Q: What are the two sequences?

A: The target, a dTTP/UTP pyrophosphatase from a Gammaproteobacteria bacterium, is: MKTRIVLASASARRRDLMRQAGFDFRISPADIDETPHPGETPCDLVLRLALGKARAVAGKAACSGQDDRRVVVVGADTVVVSPSGDVFGKPTDRDNFLAMFRTLAGRRHRVLTGVAVVAGGRSRTALAEAGVTLRDVPEPEMAAYWATGEPRDKAGGYGLQGLGAIFVRAIEGSPSAVIGLPLDELERLLTEIGVETWRFRGPRRQRRRNGAGSKLES

The starting binder, a 70-residue minibinder, is: GYKFVDVAVRVDLEEIKKMSDDEIVQIMLEGFKKKYGKEVISFEELKKFKDSFLLTPSGQLYPAVWVPEN

Modelled complex:
Amino acid sequence: MKTRIVLASASARRRDLMRQAGFDFRISPADIDETPHPGETPCDLVLRLALGKARAVAGKAACSGQDDRRVVVVGADTVVVSPSGDVFGKPTDRDNFLAMFRTLAGRRHRVLTGVAVVAGGRSRTALAEAGVTLRDVPEPEMAAYWATGEPRDKAGGYGLQGLGAIFVRAIEGSPSAVIGLPLDELERLLTEIGVETWRFRGPRRQRRRNGAGSKLES
Amino acid sequence: GYKFVDVAVRVDLEEIKKMSDDEIVQIMLEGFKKKYGKEVISFEELKKFKDSFLLTPSGQLYPAVWVPEN
């Protein structure tokens, strides 16, 4: 069975993780209302947004019925939960970043990532929770990190896949969940929905293509 | 065309275990009516998507579907 995987995210980190996992895929960013509902827990929020993104994109892909391939859409959402229980998204500006980072530095916080897989009217979801401990970070170092631009598009203002790794002292749980796409959970969900995931990782031709990077289709 | 509609409905996990599929679909339909101020999907159409429902561990029921534009 031919399968076309679509990543419902514009995140370069999630794209890189999908490549790392050996998949061929297309990118179709989702555009949904991400406003938290009153009383919505961080766990509910990331599960809802992951599924909502995947379902929104799956509907757009429905017009691909001229393609004999099965379409499978992957959605995800990530939040950082501070030690005091506050939900951090992407920094809005430098002052907001500094306030976030002061809260996280030298302490353990939680990273919650929801992941969803949608195919043919069926869906599966999973929640990944990781604990992350940052070392102490002096204020001048926080400012220098902001100046690199790396924090701007990341929940909690840092990324494990880049310069932000220099701040991370320990991780409890999935490193890919901290980055933004729990590959262990994604593998399970894809398998449950009937995707033969190892067909993407076969002989040299497929492996070489994925290892050299994927091409964006627009 | 089609438009994407969704709603989150708070439910009691112990009570929803006792409910039939029809009762759960009715809860979701009422949620859509409340959110959009009108009927945006029929009972029969929404029932077709029963396997796409998210129910979170804390009791959030989340239907999300594409419907024809009116």
């Amino acid at each position: 069975m031919k399968t076309r995987i679509v990543l419902a995210s514009a995140s370069a980190r999630r794209r890189d993780l999908m490549r790392q996992a050996g998949f061929d895929f297309r990118i179709s960013p989702a555009d949904i209302d991400e406003t938290p509902h009153p009383g919505e827990t961080p766990c509910d929020l990331v599960l809802r947004l992951a599924l909502g993104k995947a379902r929104a994109v799956a509907g757009k892909a429905a017009c691909s019925g001229q393609d004999d391939r099965r379409v499978v859409v992957v959605g995800a959402d990530t939040v950082v939960v501070s030690p005091s229980g506050d939900v951090f998204g992407k920094p809005t500006d430098r002052d907001n970043f500094l306030a976030m980072f002061r809260t996280l530095a030298g302490r353990r916080h939680r990273v919650l990532t929801g992941v969803a897989v949608v195919a043919g009217g069926r869906s599966r979801t999973a929640l990944a929770e990781a604990g992350v401990t940052l070392r102490d970070v002096p204020e001048p170092e926080m400012a220098a990190y902001w100046a690199t631009g790396e924090p701007r598009d990341k929940a909690g203002g840092y990324g494990l896949q880049g310069l932000g790794a220099i701040f991370v002292r320990a991780i409890e749980g999935s490193p890919s969940a901290v980055i933004g796409l729990p590959l262990d959970e994604l593998e399970r969900l894809l398998t449950e929905i009937g995707v033969e995931t190892w067909r993407f990782r076969g002989p040299r031709r497929q492996r070489r293509r994925n290892g050299a990077g994927s091409k964006l289709e627009s | 065309g089609y438009k994407f509609v969704d709603v989150a409905v708070r439910v009691d996990l112990e009570e929803i275990k006792k409910m039939s599929d029809d009762e759960i679909v009715q809860i979701m339909l009422e949620g859509f009516k409340k959110k959009y101020g009108k009927e945006v999907i029929s009972f029969e159409e929404l029932k077709k998507f029963k396997d796409s429902f998210l129910l979170t561990p804390s009791g959030q029921l989340y239907p999300a579907v594409w419907v024809p534009e009116n």

Q: Where do they meet?

A: Binder strands lie against a helical stretch of the target, from Asp44 to Lys60. Nearby are the target's loop residues Ile32, His37, Glu40 and Gly121, and a strand from Arg122 to Thr125. All structures and binding outcomes here are computed, with no experiment behind them.

Q: Is editing the binder's Gln60 to Glu bad news for binding?

A: Yes, predicted binding suffers. Gln60, on the third strand, hydrogen-bonds to the target's Glu40 and rests against Asp44. Glu has no reliable placement in the model, probably because it brings a negative charge to two acidic residues.

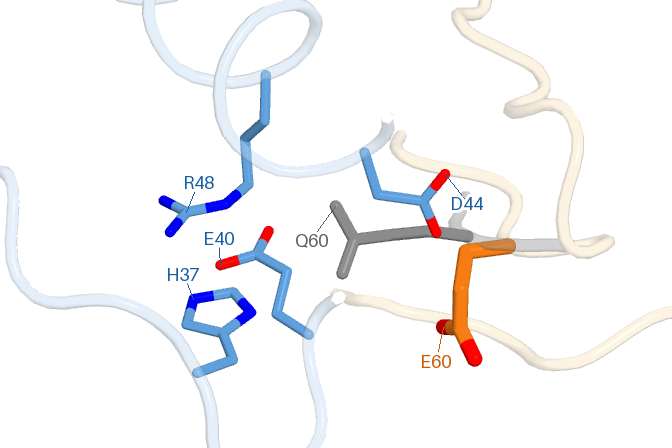
Gln60 to Glu near the target's Glu40 and Asp44, with the old side chain gray, the new one orange and target residues blue. These views use one predicted model apiece and draw its polar contacts as dashes; the text goes by what most predictions agree on, which may be fewer bonds.

Q: How does a design with Phe4 to Val, Leu54 to Tyr and Trp66 to Leu stack up against the start?

A: Behind it, with no dependable complex predicted. Originally, Phe4 on the first strand covers the target's Ile32, Gly52, Arg55 and Ala56. Leu54 on the second meets Leu47 and Leu51, and Trp66 on the third lies over Ala56, Gly59 and Lys60. Three hydrophobic contacts change together, so none can be singled out.

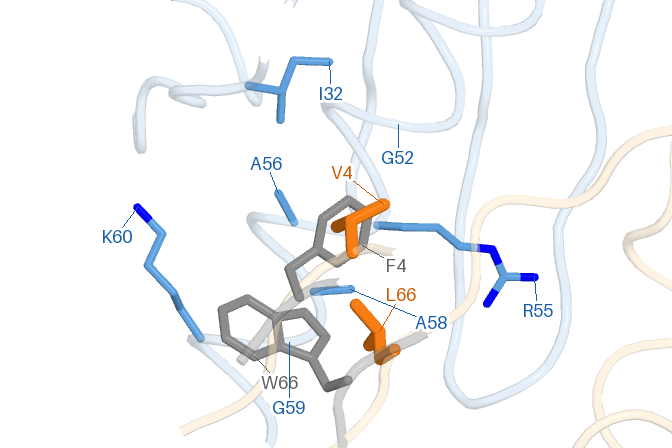
Trp66 to Leu and Phe4 to Val, with target residues including Ile32, Arg55, Ala56 and Gly59.

Q: Which direction does binding move with Trp66 to Arg?

A: Downward in the prediction, and the binder's position becomes uncertain. Besides packing, Trp66 hydrogen-bonds to the target backbone at Arg55 and Ala56. Arg can donate hydrogen bonds too, but it likely misses the broad ring and may be repelled by the target's Arg55 and Lys60.

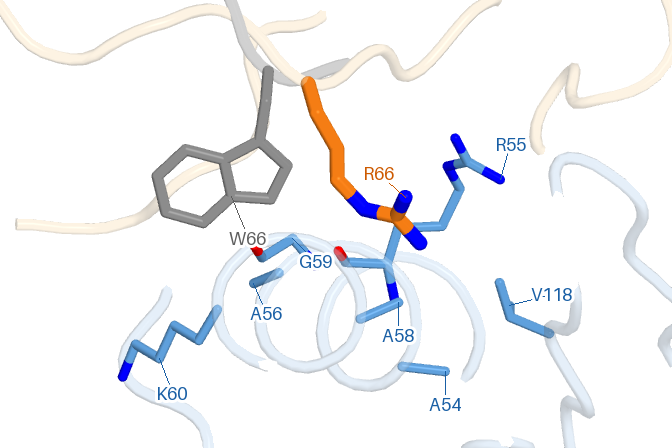
Trp66 to Arg, laid onto the earlier design's pose, near the target's Arg55, Ala56, Gly59 and Lys60.

Q: Would Pro57 to Val, Ala64 to Leu and Trp66 to Ala be a step backward?

A: Yes, modelled binding worsens, with no trustworthy pose. Pro57, in a loop, only grazes the target's Leu47, while Ala64, on the third strand, hydrogen-bonds through its backbone to Arg55. Losing the Trp66 ring is a plausible cause, but the other edits may contribute.

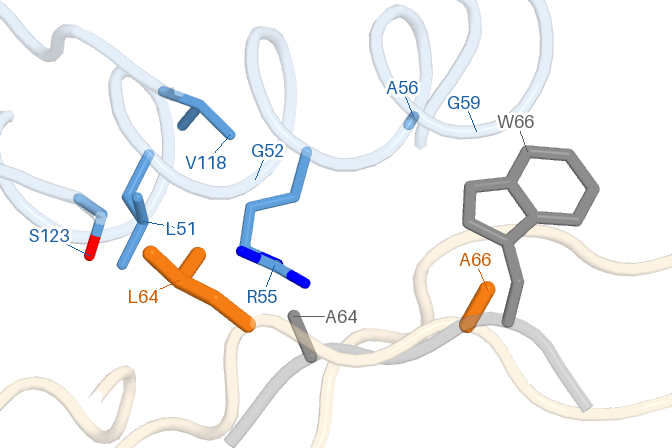
Trp66 to Ala and Ala64 to Leu, laid onto the earlier design's pose, near the target's Leu51, Arg55 and Gly59.

Q: Does Ala64 to Tyr alone hurt?

A: Yes, it is predicted to, and no convincing complex forms. Ala64's backbone bond holds the strand close to the target's Arg55, which probably leaves too little room for a ring.

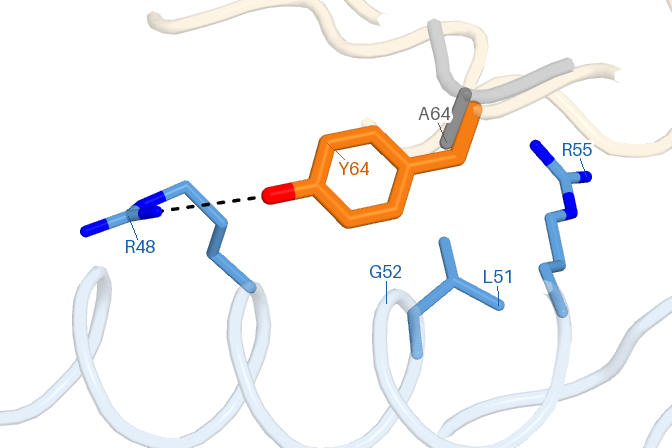
Ala64 to Tyr beside the target's Leu51, Gly52 and Arg55.

Q: How does Leu54 to Tyr compare on its own?

A: It falls behind the start in the prediction, without a settled pose. Leu54 nestles against the target's Leu47 and Leu51, a greasy patch that may not accommodate a longer, rigid side chain with a polar tip.

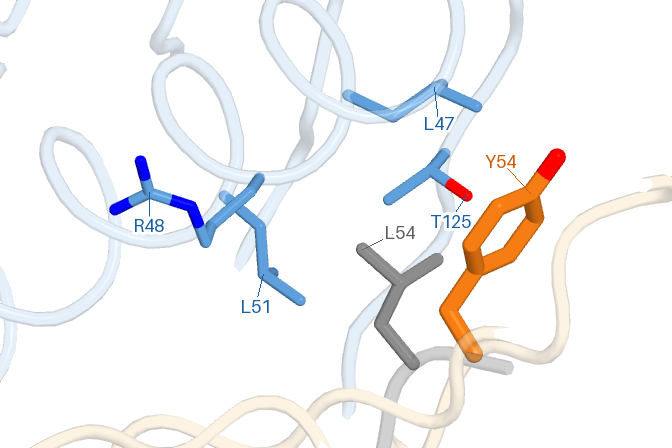
Leu54 to Tyr beside the target's Leu47, Leu51 and Thr125.

Q: Where does binding go with Gln60 to Leu and Val65 to Leu?

A: Sharply upward in the prediction, making this the best design so far. Leu60 gives up the hydrogen bond to the target's Glu40 but still packs against Glu40 and Asp44. The binder's Arg10 gains a hydrogen bond to the target's Gly39 backbone. Position 65 has no lasting target contact either way, so position 60 is the likelier source, though the edits are not separated. Both carry forward.

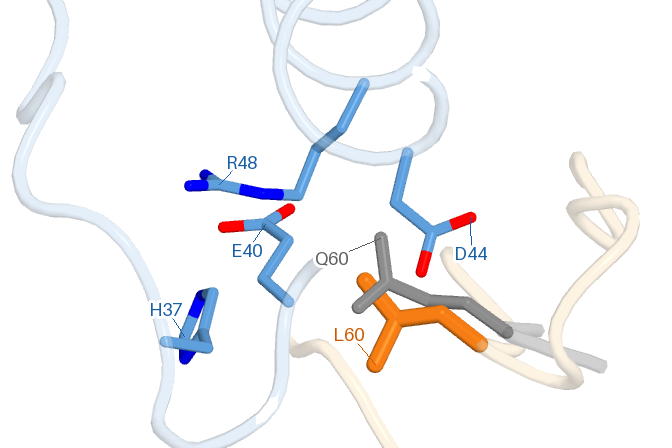
Gln60 to Leu among the target's His37, Glu40, Asp44 and Arg48.

Q: Would Met28 to Ile, Pro63 to Ile and Pro68 to Glu set the binder back?

A: No, they are a predicted step forward, and all three stay. Position 28 is in a helix and the others are on the third strand; none holds a target contact before or after. Elsewhere, the binder's Tyr62 gains packing on Leu51 and Ala64 on Arg55, while Ser52 and Trp66 each lose a hydrogen bond to Arg55. Removing prolines may make the strand more regular, but that is an inference.

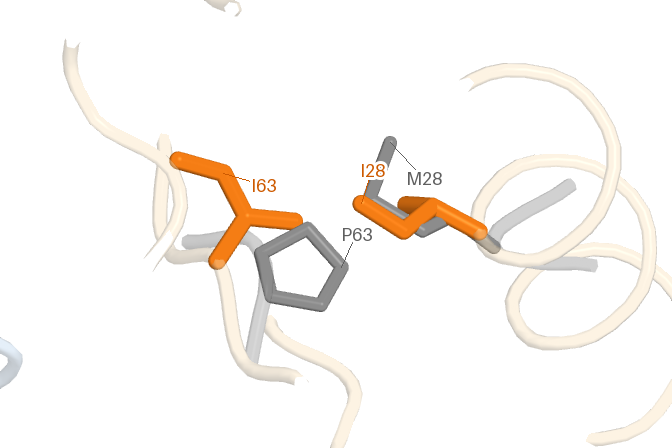
Pro63 to Ile and Met28 to Ile, with no target residue close enough to draw.

Q: Is Phe49 to Tyr bad news?

A: No, good news: predicted binding rises, and the edit is kept. In the binder's third helix, Phe49 lies against the target's Arg55 and Gly121. Tyr keeps the Arg55 contact, and the binder's Trp66 now reaches Cys63. The hydroxyl may suit this polar setting, but it shows no new hydrogen bond, so the contacts leave the gain largely unexplained.

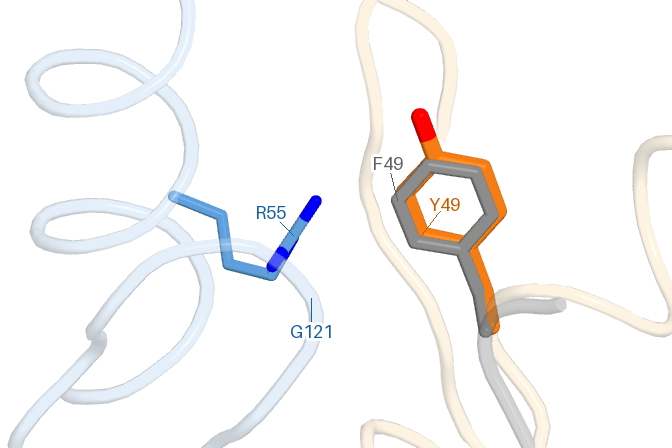
Phe49 to Tyr beside the target's Arg55 and Gly121.

Q: How do Ala8 to Leu and Ile63 to Lys stack up against the best design so far?

A: Far behind it, by prediction. On the first strand, Leu8 packs against the target's His37 and Arg48, which Ala only brushes, while Lys63 loses Ile's faint contact with Arg55. The binder also loses Arg10's salt bridge to Asp44, Phe4's packing on Ile32 and Ser52's hydrogen bond to the Gly121 backbone. Leu8 may push its strand out of place, or Lys63 may be unwelcome near Arg55.

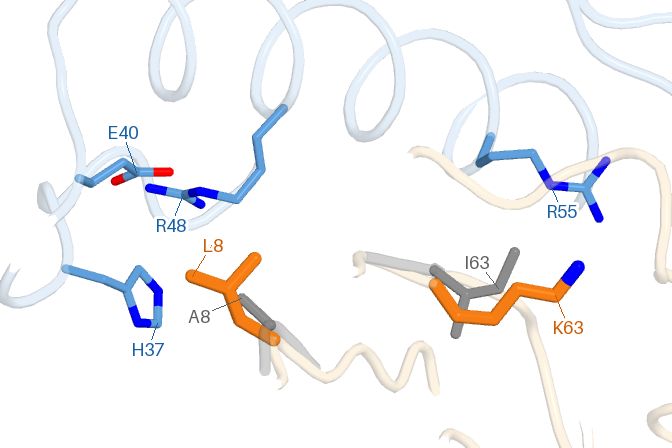
Ala8 to Leu and Ile63 to Lys, with the target's His37, Glu40, Arg48 and Arg55.

Q: Which way does Phe4 to Trp move binding?

A: Downward, in the model. Trp touches the same target residues, Ile32, Arg55 and Ala56, while the binder's Tyr62 loses contact with Gly52. The larger ring finds no new partner and may nudge its neighbours away.

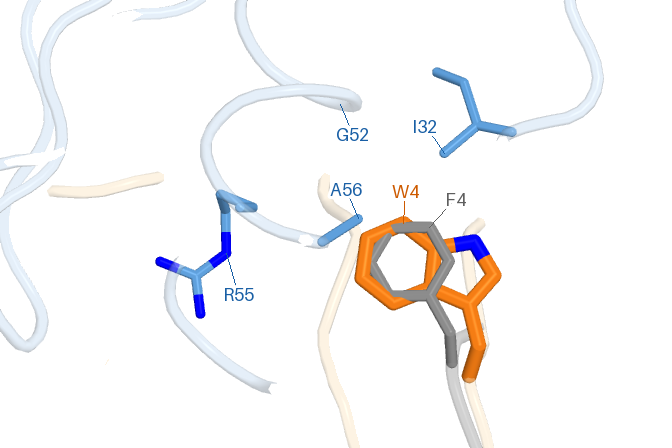
Phe4 to Trp near the target's Ile32, Gly52, Arg55 and Ala56.

Q: Would Leu65 to Trp with Trp66 to Phe be a step backward?

A: Yes, a large one in predicted binding. Trp65 packs on the target's Arg55, which Leu only skims, but the binder's Tyr49 loses that contact. Phe66 keeps just Gly59, giving up Lys60, Cys63 and the hydrogen bond to Ala56's backbone, for which it has no ring NH. The binder's Leu54 also leaves Thr125, and Thr56 leaves Leu47. Either edit could be responsible.

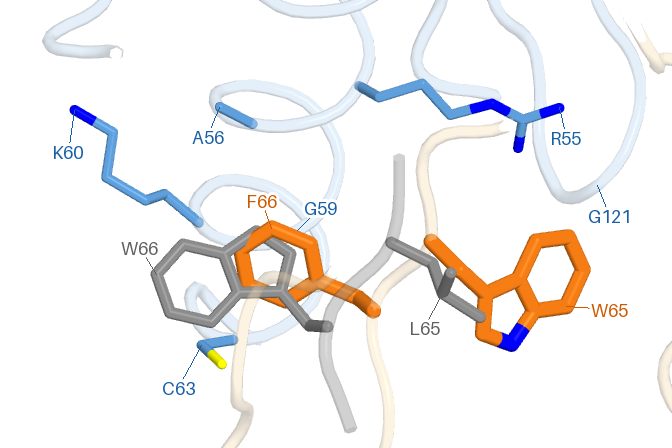
Trp66 to Phe and Leu65 to Trp, with the target's Arg55, Ala56, Gly59, Lys60 and Cys63.

Q: Are Phe4 to Tyr and Pro57 to Leu bad for binding?

A: Yes, predicted binding suffers badly. Tyr4 keeps Phe's packing and adds a hydrogen bond to the target's Gly52 backbone, while Leu57 loses Pro's light touch on Leu47. The binder's Thr56 slips from Leu47, Leu60 from Glu40 and Trp66 from Cys63. Pro57 may have been shaping its loop, though Tyr4 could also shift the fit.

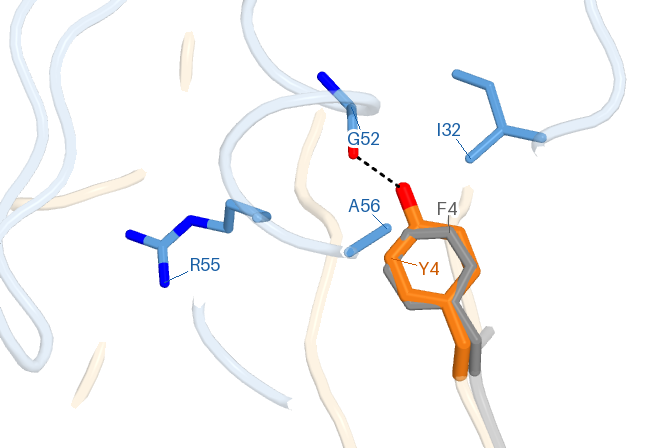
Phe4 to Tyr near the target's Ile32, Gly52, Arg55 and Ala56.

Q: How does Ala64 to Ser compare with the best design so far?

A: It is predicted to trail. The backbone hydrogen bond to the target's Arg55 disappears, and Ser makes only glancing contact with Leu51, Gly52 and Arg55. The binder's Tyr49 also leaves Arg55. Even a small polar group seems to fit this close approach poorly.

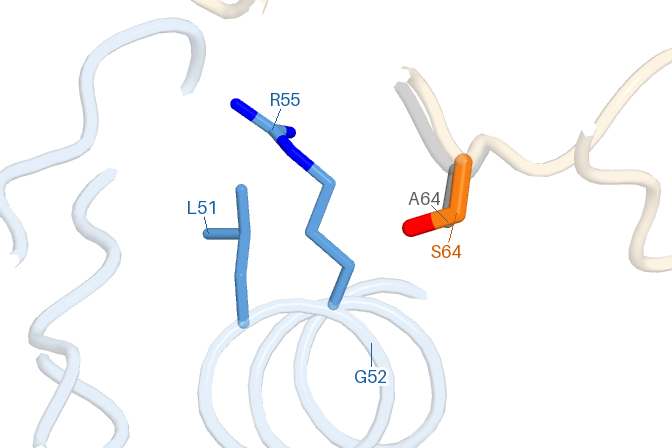
Ala64 to Ser beside the target's Leu51, Gly52 and Arg55.

Q: What direction does binding take with Thr56 to Tyr?

A: Steeply downward in the prediction, with no credible pose. Thr56, on the second strand, hydrogen-bonds to the target's Asp44 and packs against Asp44 and Leu47. Tyr probably carries its hydroxyl too far out and crowds the spot.

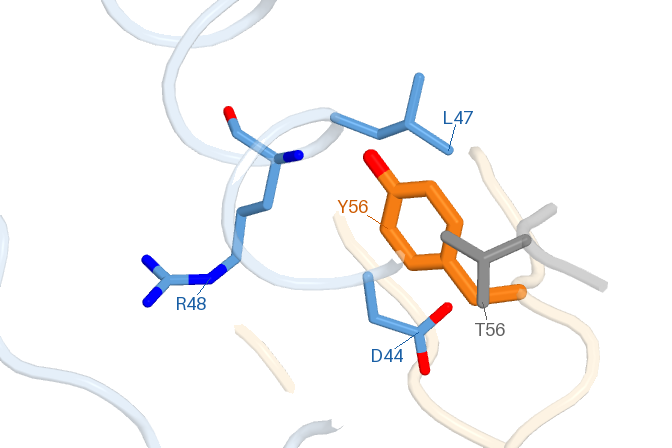
Thr56 to Tyr near the target's Asp44, Leu47 and Arg48.

Q: Would Ala64 to Glu be a setback?

A: Yes, modelled binding worsens greatly, and the binder has no reliable position. Glu might in principle pair with the target's Arg55, but Ala's backbone already bonds there at close range. With Tyr and Ser also faring worse, this position appears to need something small and nonpolar.

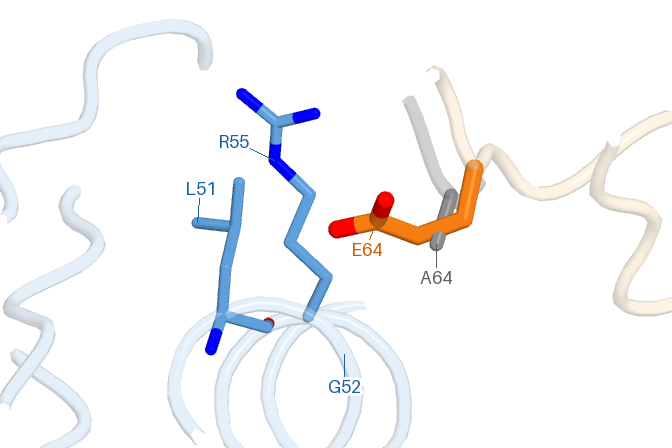
Ala64 to Glu beside the target's Leu51, Gly52 and Arg55.

Q: Is Leu60 to Met bad news?

A: No, predicted binding rises, and this becomes the best design so far. Met keeps the contact with the target's Asp44 and trades Glu40 for Arg48. The binder's Tyr49 regains Gly121, although Arg10's bond to Gly39, Tyr62's contact with Gly52 and Trp66's with Cys63 go. A flexible, uncharged chain may lie better along the carbon stem of Arg48.

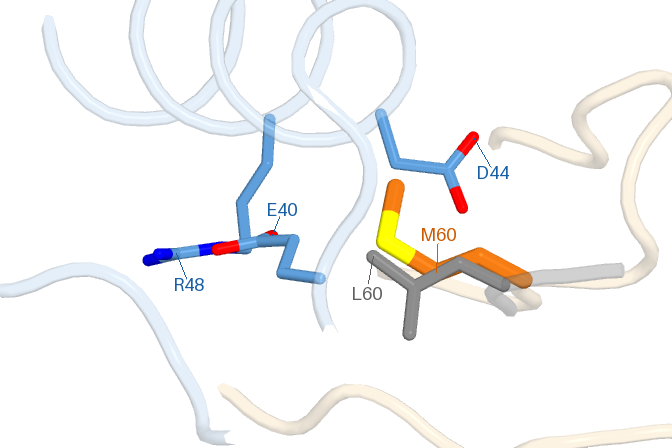
Leu60 to Met among the target's Glu40, Asp44 and Arg48.

Q: How does Ile63 to Val stack up?

A: Roughly level in the prediction, so Ile stays. Ile just brushes the target's Arg55, and Val makes no lasting contact. The binder's Phe4 and Tyr62 pick up Gly52, while Tyr49 loses Gly121 and Trp66 loses Lys60. Both branched side chains suit a strand, which may explain the tie.

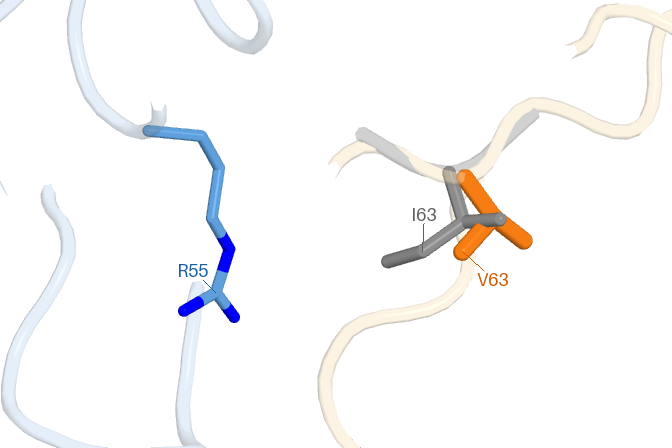
Ile63 to Val near the target's Arg55.

Q: Which design is best overall?

A: The one carrying Ile28, Tyr49, Met60, Ile63, Leu65 and Glu68. It is predicted to bind far better than the start, with a confidently modelled interface: GYKFVDVAVRVDLEEIKKMSDDEIVQIILEGFKKKYGKEVISFEELKKYKDSFLLTPSGMLYIALWVEEN

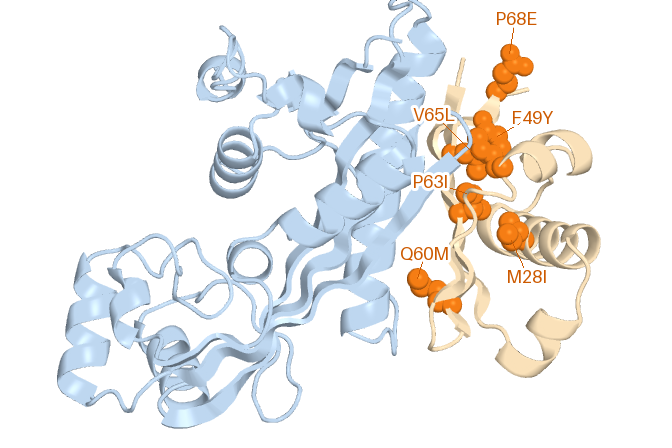
The whole final complex, with the target pale blue, the binder pale orange and side chains that differ from the start as orange spheres.

Q: What does this target want from a binder?

A: Around the target's Asp44, the predictions favor a salt bridge from Arg10, hydrogen bonds from Thr56 and Ser58, and an uncharged, flexible Met60 reaching Arg48. Along the helix they favor Leu54 against Leu47 and Leu51, Tyr62 against Arg48 and Leu51, and Phe4, Tyr49 and a small Ala64 around Arg55. Trp66 supplies both a broad ring over Ala56, Gly59 and Lys60 and a hydrogen bond to the target backbone. The binder's Ser52 bonds to Arg55 and the backbone from Gly121 to Ser123.

They disfavor Glu at binder position 60, Tyr at 54 or 56, Trp at 4, and larger or polar residues at 64. Every design that replaces Trp66 or Pro57 is also predicted to bind worse, although Pro57 never changes alone.